Engineer: The target is nitrogen regulatory protein P-II from Alphaproteobacteria: MTTTTHRRRIEVLADEPLIPVIIRLAAEAGIIHYTLLPTLGGAGAHGRWRDDQLSGATAKVMFLAVTGPEHADAFIDRLAPLLESHHLMLMSSDVEVVRSRKFD

The starting nanobody, numbered sequentially along its chain, is: QVQLQESGGGLVQPGGSLRLSCAASGFTISKYYLYWVRQAPGEGREWVSVIDPDATKKYYADSVKGRFTIARDNVKNTLYLLMDSLKSDDTAVYYCAALNVSATSKDDRFHWGQGTQVTVSS

Here is the predicted structure of the unmutated complex.
Amino acid sequence: MTTTTHRRRIEVLADEPLIPVIIRLAAEAGIIHYTLLPTLGGAGAHGRWRDDQLSGATAKVMFLAVTGPEHADAFIDRLAPLLESHHLMLMSSDVEVVRSRKFD
Amino acid sequence: QVQLQESGGGLVQPGGSLRLSCAASGFTISKYYLYWVRQAPGEGREWVSVIDPDATKKYYADSVKGRFTIARDNVKNTLYLLMDSLKSDDTAVYYCAALNVSATSKDDRFHWGQGTQVTVSS
């Protein structure tokens, strides 16, 4: 038997050197559980990036968290002033988190 | 009347150096992450460098790493950017900004400077 709860999924794509700042802003909004996902590369409004160092492009990392709506809104509010200047891509979605009644 | 005021911009030849200053008034910088952000003509803003409140961690965009140095002086309430080996691509308006991640009031959370022009041209 499983149960579901409603949560907010937050994704922030950022240049790797900015990730420590993203983590601190998240912590101040009450978000202490997160996952960092390396990216292979991509293309955006500010150019291309890759995870290889021969290209010279800054690697980007995806910050991923699932949290309550209040914490998510607080985090978005704290990130909003940085979105353009720090080239952040911020996404928020409503999700259901599935859990077993028994887990360890 | 919270204010961040940049100074030290100007015209410099490629390979030259400049030192930017950002003086804060109306608040103390000691609790703030401090940033340099630049905007080239016709472009969006891009972050250049970040320094944490106690100056233990410094971060640089790849485009400036090894050439620029960020520093803060919490006693003088001032942020600095030492720019060496300047290139034409560094031409932009440079802004300082301050972020207090712990502030409960939106008015205390984020402050933005006025900007100073840096032009690298022969």

Analyst: Every structure and binding outcome here is a model's prediction, with nothing measured.

Engineer: What does S102K/R109W, in the binder's CDR3, do?

Analyst: Its predicted effect is negative. In the starting design, S102 hydrogen-bonds to target E28, while R109 forms a salt bridge with target D77 and lies against the like-charged R78. The variant cannot be placed reliably, so its contacts are unknown. The starting design remains the template, the best so far and the basis for the next step.

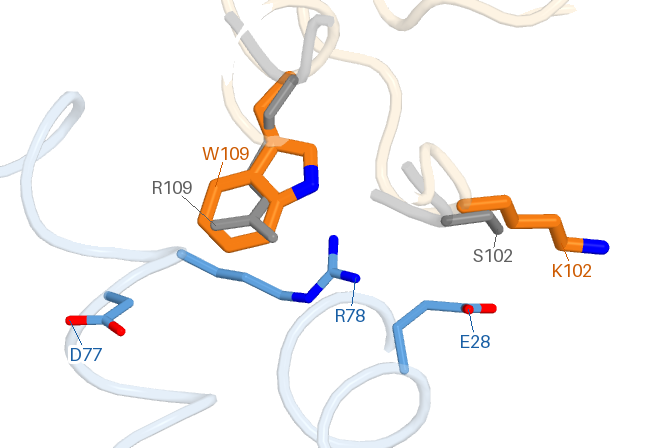
S102K/R109W beside target E28, D77 and R78, with old side chains gray, new ones orange and target residues blue. In every panel, a dashed line is a polar contact in that particular model; the text goes by what most predictions agree on, which may be fewer bonds.

Engineer: And L99I/S102T, in the same loop?

Analyst: That is predicted to be harmful. L99 rests against L25 on a target helix, near the E28 that S102 bonds to. Both replacements keep similar chemistry but branch closer to the backbone, which might disturb the loop. No dependable pose emerges to confirm that.

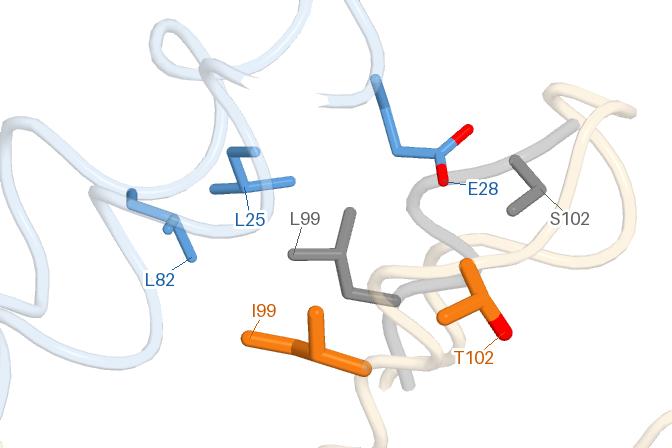
L99I/S102T with target L25, E28 and L82.

Engineer: How does L99F/V101Q fare?

Analyst: The predicted effect is negative. Both original residues touch target L25, and V101 also meets target E28 and bonds through its backbone to R78. Added bulk at 99 or polarity at 101 could suit this patch poorly, but the variant's placement is uncertain.

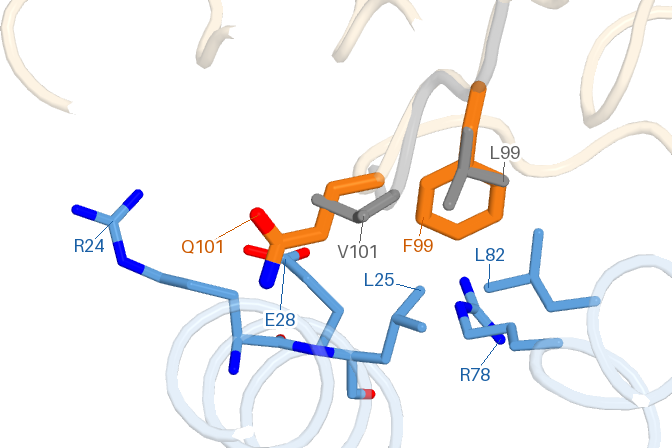
L99F/V101Q overlaid on the template's pose, near target R24, L25, E28, R78 and L82.

Engineer: What about K57L/F110L, spanning CDR2 and CDR3?

Analyst: This pair is predicted to be harmful. K57 has no stable contact with the target, whereas F110 covers target P81 and L82. With no trustworthy pose for the variant, the contacts cannot say which substitution is responsible.

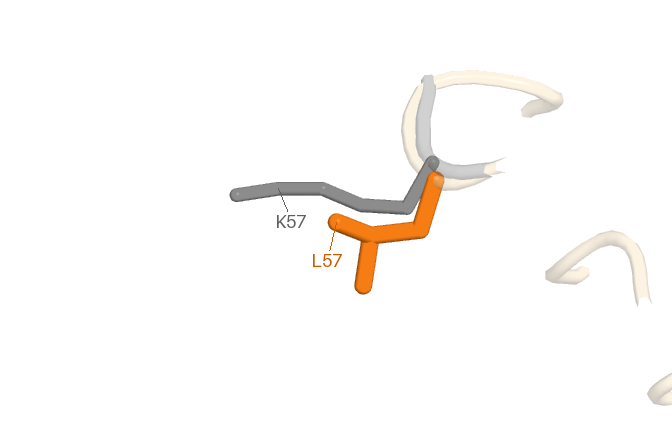
K57L overlaid on the template's pose, with no target residue near enough to draw.

Engineer: Next is L99W/F110D.

Analyst: Here the predicted effect is negative, and no clear binding mode appears. L99 and F110 give nonpolar cover to target L25, P81 and L82. Tryptophan may crowd that space, and aspartate would bring a charge to a greasy surface.

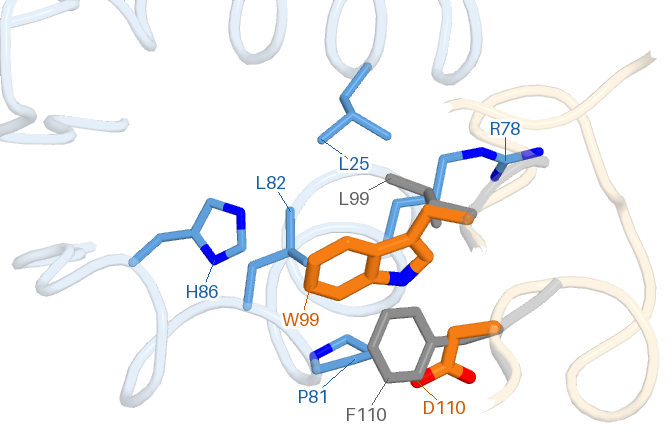
L99W/F110D on the template's pose, among target L25, R78, P81, L82 and H86.

Engineer: What comes of Y59F/F110R?

Analyst: It is predicted to be harmful. Y59, in CDR2, lies against target P17 and P20. Phenylalanine keeps its ring and drops its hydroxyl, while arginine replaces the ring facing target P81 and L82 with a charged chain. Either could matter, and the variant's geometry is unresolved.

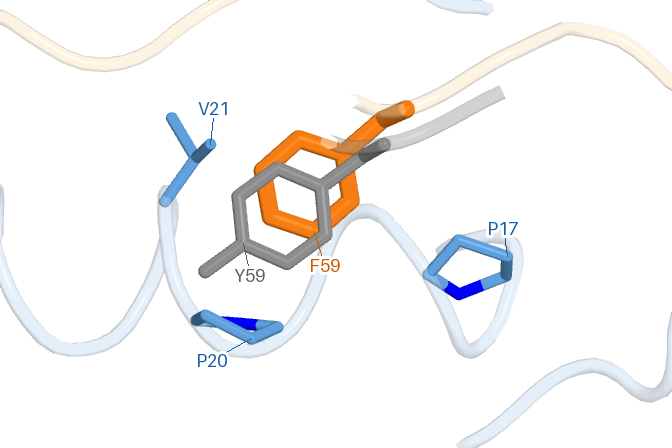
Y59F beside target P17, P20 and V21.

Engineer: And V50Y/R109Q, in CDR2 and CDR3?

Analyst: The predicted effect is strongly positive, and this becomes the template. V50 only grazes target L18, V21 and H86. The longer Y50 fits against target P17, L18 and V21 and hydrogen-bonds to the backbone of P17 and V21, apparently filling space that valine leaves open.

Q109 gives up the salt bridge to target D77, but removes a positive charge beside R78 and bonds to that residue's backbone. Elsewhere, binder Y35 gains a hydrogen bond to target H86, and binder K106 loses its bridge to D77. Better filling and less repulsion are both plausible causes, and this step cannot separate them.

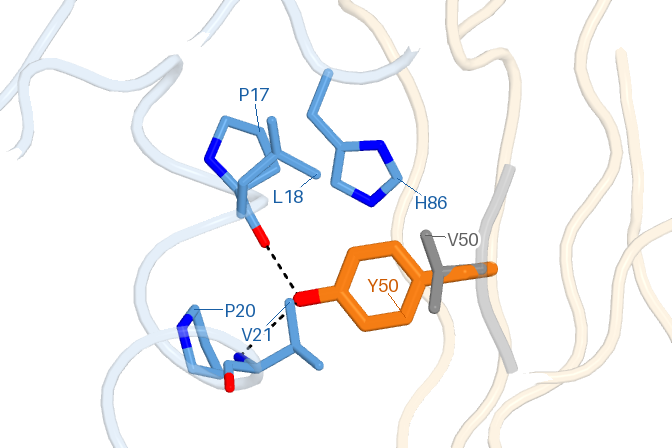
V50Y among target P17, L18, P20, V21 and H86.

Engineer: On that template, what does V101P/Q109L do?

Analyst: It is predicted to be harmful. P101 retains valine's contacts with target R24, L25 and R78 but loses E28. L109 trades the bond to R78's backbone for nonpolar contact with target P81. Binder Y35 also moves from target H86 to P17, and binder R45 stops pressing on target S85, so the cost may be spread across the interface.

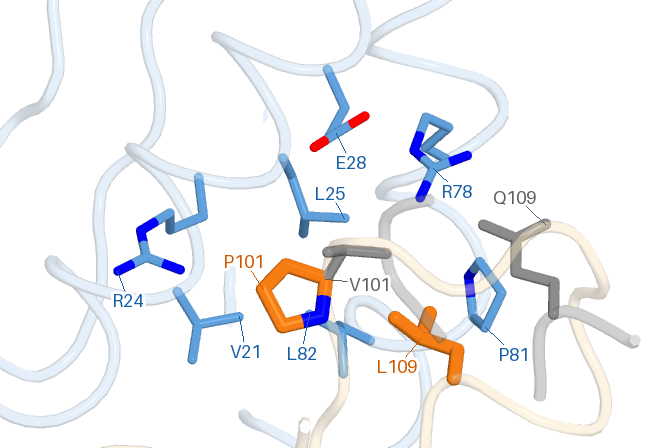
V101P/Q109L with target residues including R24, L25, E28, R78 and P81.

Engineer: How about Y59I/V101W?

Analyst: The predicted effect is negative, and the nanobody docks differently. I59 has no lasting contact where tyrosine meets target P17 and P20. W101 leaves valine's site around target R24, L25 and E28 for target L36 and V61. Losing one ring or accommodating the other may disfavor the earlier arrangement.

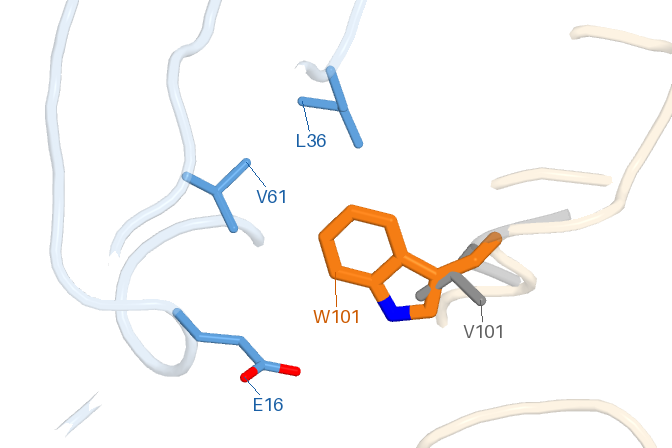
V101W near target E16, L36 and V61, with the old binder laid onto the new pose.

Engineer: What happens with Y50F/F110M?

Analyst: That is predicted to be very harmful, leaving no reliable pose. Phenylalanine lacks the hydroxyl that Y50 offers to the target backbone at P17 and V21, and methionine replaces the ring against target L82 with a flexible chain. The hydroxyl may be important, though its loss is not tested alone.

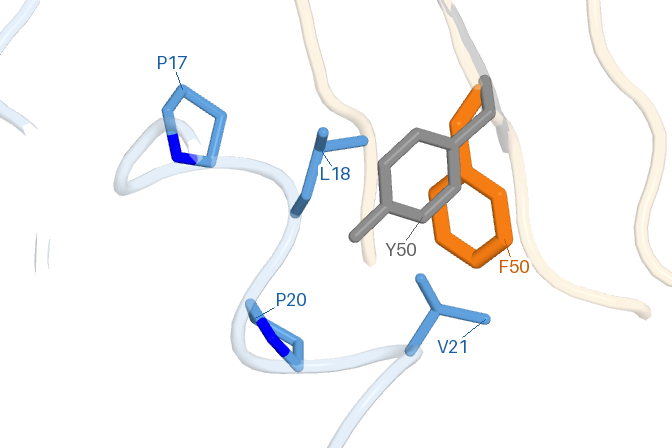
Y50F on the template's pose, beside target P17, L18, P20 and V21.

Engineer: And L99N/F110Y?

Analyst: Its predicted effect is strongly negative. In the template, L99 touches target L25 and L82, and F110 also meets L82. Both substitutions bring polar groups to these leucines, where shedding water could be costly. That is an inference, since the variant has no convincing placement.

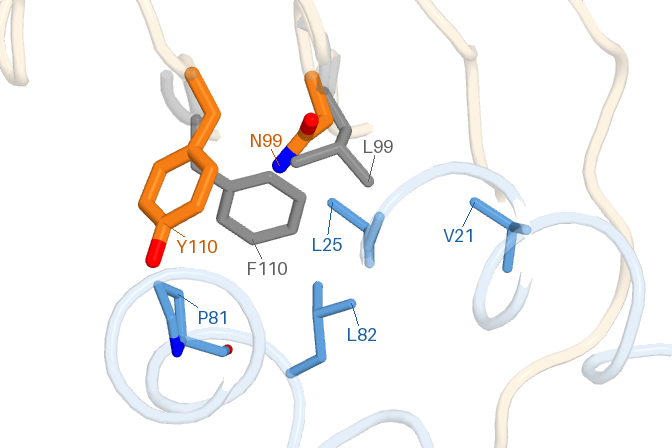
L99N/F110Y on the template's pose, with target V21, L25, P81 and L82.

Engineer: What does T56G/F110L give?

Analyst: It is predicted to be helpful, and both substitutions join the template. L110 reaches target P81 as well as L82, where the previous template's phenylalanine meets only L82. Position 56, in CDR2, has no stable target contact before or after, but nearby binder D54 gains a salt bridge to target R24, perhaps because glycine lets the loop adjust. Binder Q109 settles against target R78, while S102 loses its bond to target E28.

F110L also appears in the unfavorable pair with K57L, so its partner or the surrounding sequence evidently matters.

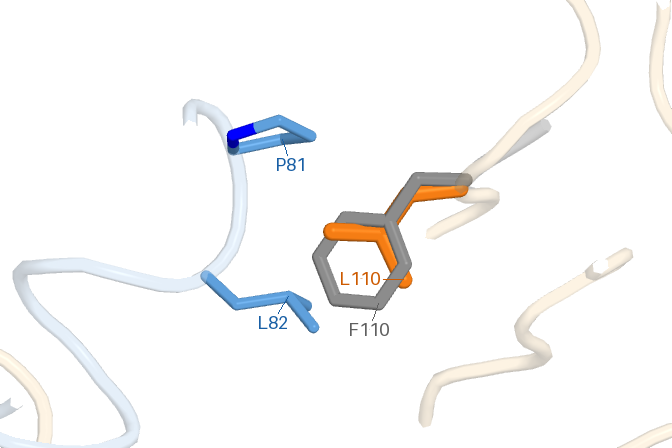
F110L beside target P81 and L82.

Engineer: From there, how does S102T/L110H do?

Analyst: The predicted effect is negative. Position 102 only brushes the target with either side chain. H110 makes just glancing contact with target P81 and L82, so the more polar ring seems a poorer fit than leucine. Binder Y50 gains a hydrogen bond to target H86, but binder Y35 loses its own.

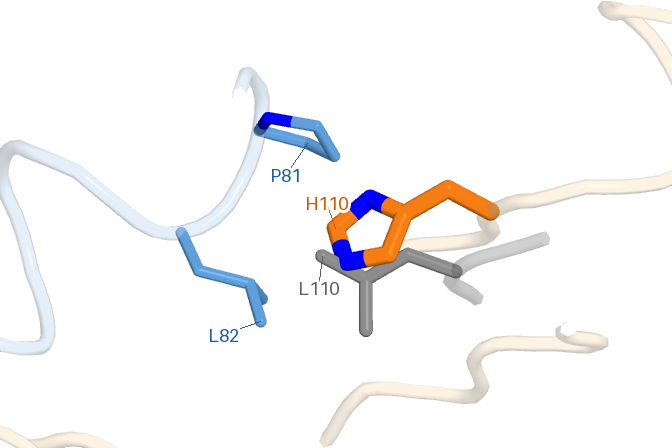
L110H with target P81 and L82.

Engineer: What about A103W/K106E, both in CDR3?

Analyst: They are predicted to be very harmful together. A103 only skims target R78, and K106, W103 and E106 all lack persistent contacts. The pose shifts, and binder V101 loses target E28. Glutamate might be repelled by target D77, lysine's earlier partner, but the direct contacts do not explain so large a loss.

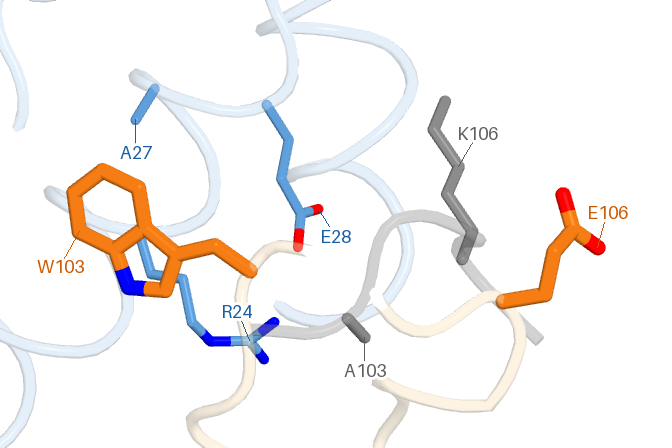
A103W/K106E near target R24, A27 and E28, with the old binder laid onto the new pose.

Engineer: And V101P/Q109R?

Analyst: The predicted effect is strongly negative, with no settled pose. V101 lies against target R24, L25 and E28, and both it and Q109 hydrogen-bond with target R78. Restoring arginine could revive the repulsion there, while proline constrains the loop. Both pairs containing V101P fare poorly, though neither isolates it.

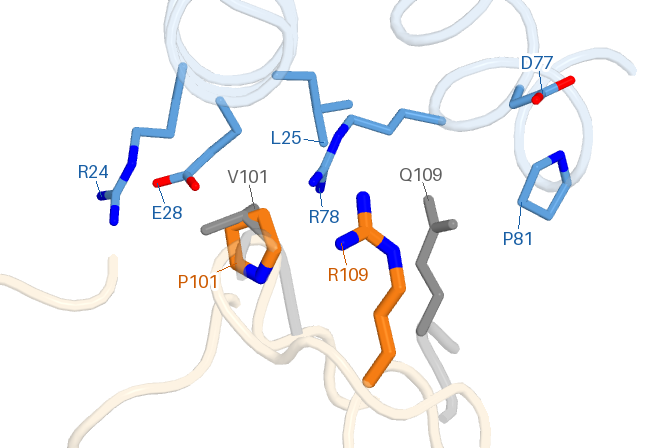
V101P/Q109R on the template's pose, with target R24, L25, E28, D77, R78 and P81.

Engineer: What is the outcome for Y35L/Y50R, in CDR1 and CDR2?

Analyst: It is predicted to be very harmful. Y35 touches and hydrogen-bonds to target H86, while Y50 fits against target P17, L18 and V21 and bonds to P17's backbone. Leucine's side chain cannot hydrogen-bond, and arginine would put charge into a largely nonpolar site. Both are possible causes, as the variant cannot be positioned with confidence.

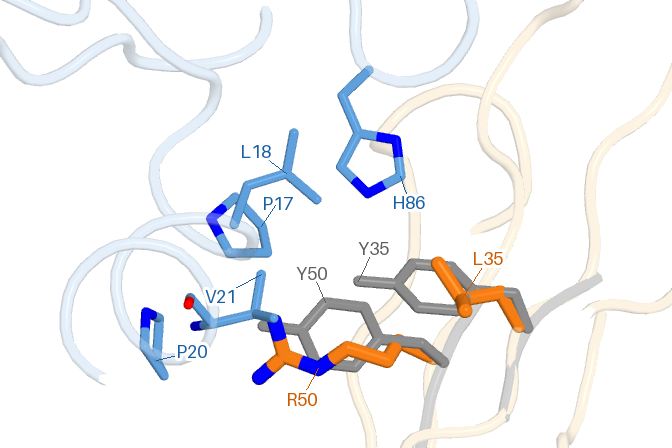
Y35L/Y50R on the template's pose, among target P17, L18, P20, V21 and H86.

Engineer: How does Y33Q/Y59L, in the same two loops, turn out?

Analyst: Its predicted effect is strongly negative. Y33 lies across target V21 and R24, and Y59 across target P17 and P20. Flat rings often suit proline and arginine surfaces, and the smaller replacements may cover them less well. No credible pose is available to check this.

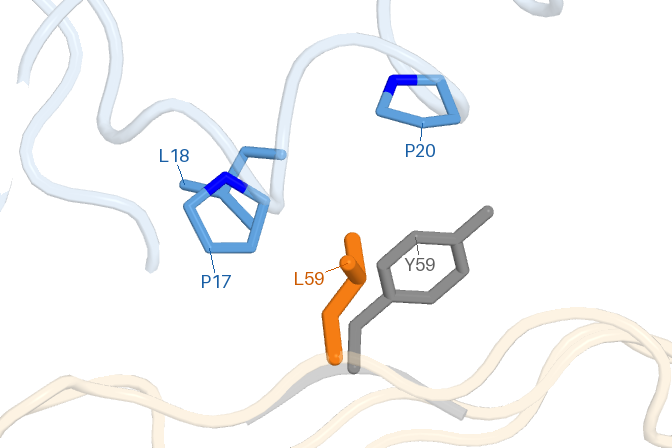
Y59L on the template's pose, beside target P17, L18 and P20.

Engineer: What does L34M/Y35Q do within CDR1?

Analyst: The predicted effect is positive, making this the template. Neither residue at 34 holds a target contact. Q35 keeps the hydrogen bond to target H86 without tyrosine's packing, suggesting that the ring is dispensable here. Binder Q109 moves from target R78 to P81, and framework W112 gains contact with target S85. M34 could contribute from within the nanobody, so the credit belongs to the pair.

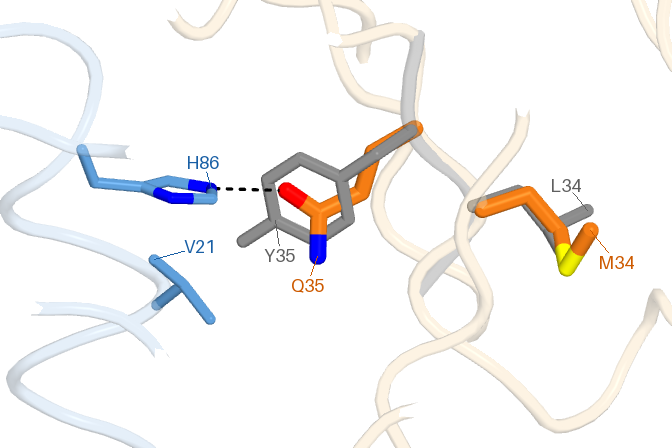
L34M/Y35Q with target V21 and H86.

Engineer: And L99K/L110I?

Analyst: That is predicted to be very harmful. Both binder leucines touch target L82, and L110 also touches P81. Lysine would add charge to this nonpolar cluster, and isoleucine would alter its shape, although the variant yields no dependable structure.

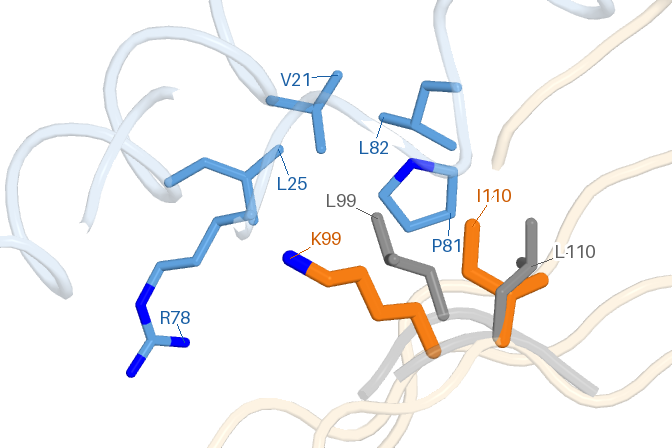
L99K/L110I on the template's pose, near target V21, L25, R78, P81 and L82.

Engineer: Which design is best overall?

Analyst: The template carrying L34M/Y35Q/V50Y/T56G/R109Q/F110L, whose predicted effect relative to the start is strongly positive and whose interface is modelled with confidence. Its sequence is: QVQLQESGGGLVQPGGSLRLSCAASGFTISKYYMQWVRQAPGEGREWVSYIDPDAGKKYYADSVKGRFTIARDNVKNTLYLLMDSLKSDDTAVYYCAALNVSATSKDDQLHWGQGTQVTVSS

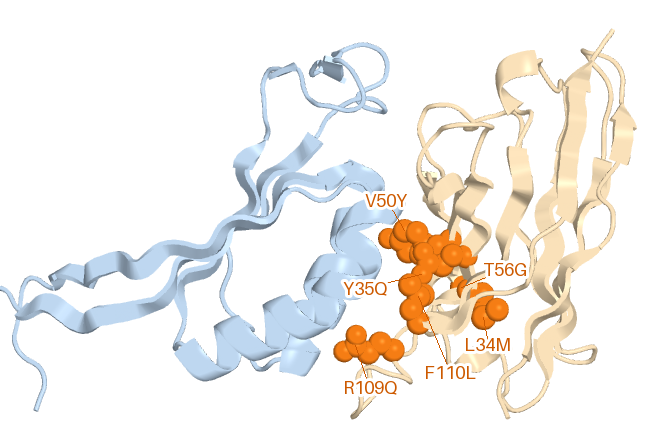
The final complex, with the target pale blue, the binder pale orange and side chains that differ from the start as orange spheres.

Engineer: So what does this target want from a binder?

Analyst: The predictions favor aromatic cover for the target helix from P17 to R24, supplied by binder Y33, W47, Y50 and Y59, with Y50 also bonding to the target backbone. They favor nonpolar side chains of moderate size against target L25, P81 and L82, here binder L99, V101 and L110.

Polar contacts surround these patches. Binder Q35 bonds to target H86, D54 pairs with target R24, and K106 and neutral Q109 engage target D77. Framework R45, E46, W47 and W112 hold the target's S85 to H87 stretch, though no step varies them.

Designs fare worse with charge or strong polarity at binder 99 or 110, large rings at 99 or 101, proline at 101, arginine at 109, or loss of tyrosine at 33, 50 or 59. Because every substitution comes paired with another, these are inferred preferences, and the predictions support them best in combination.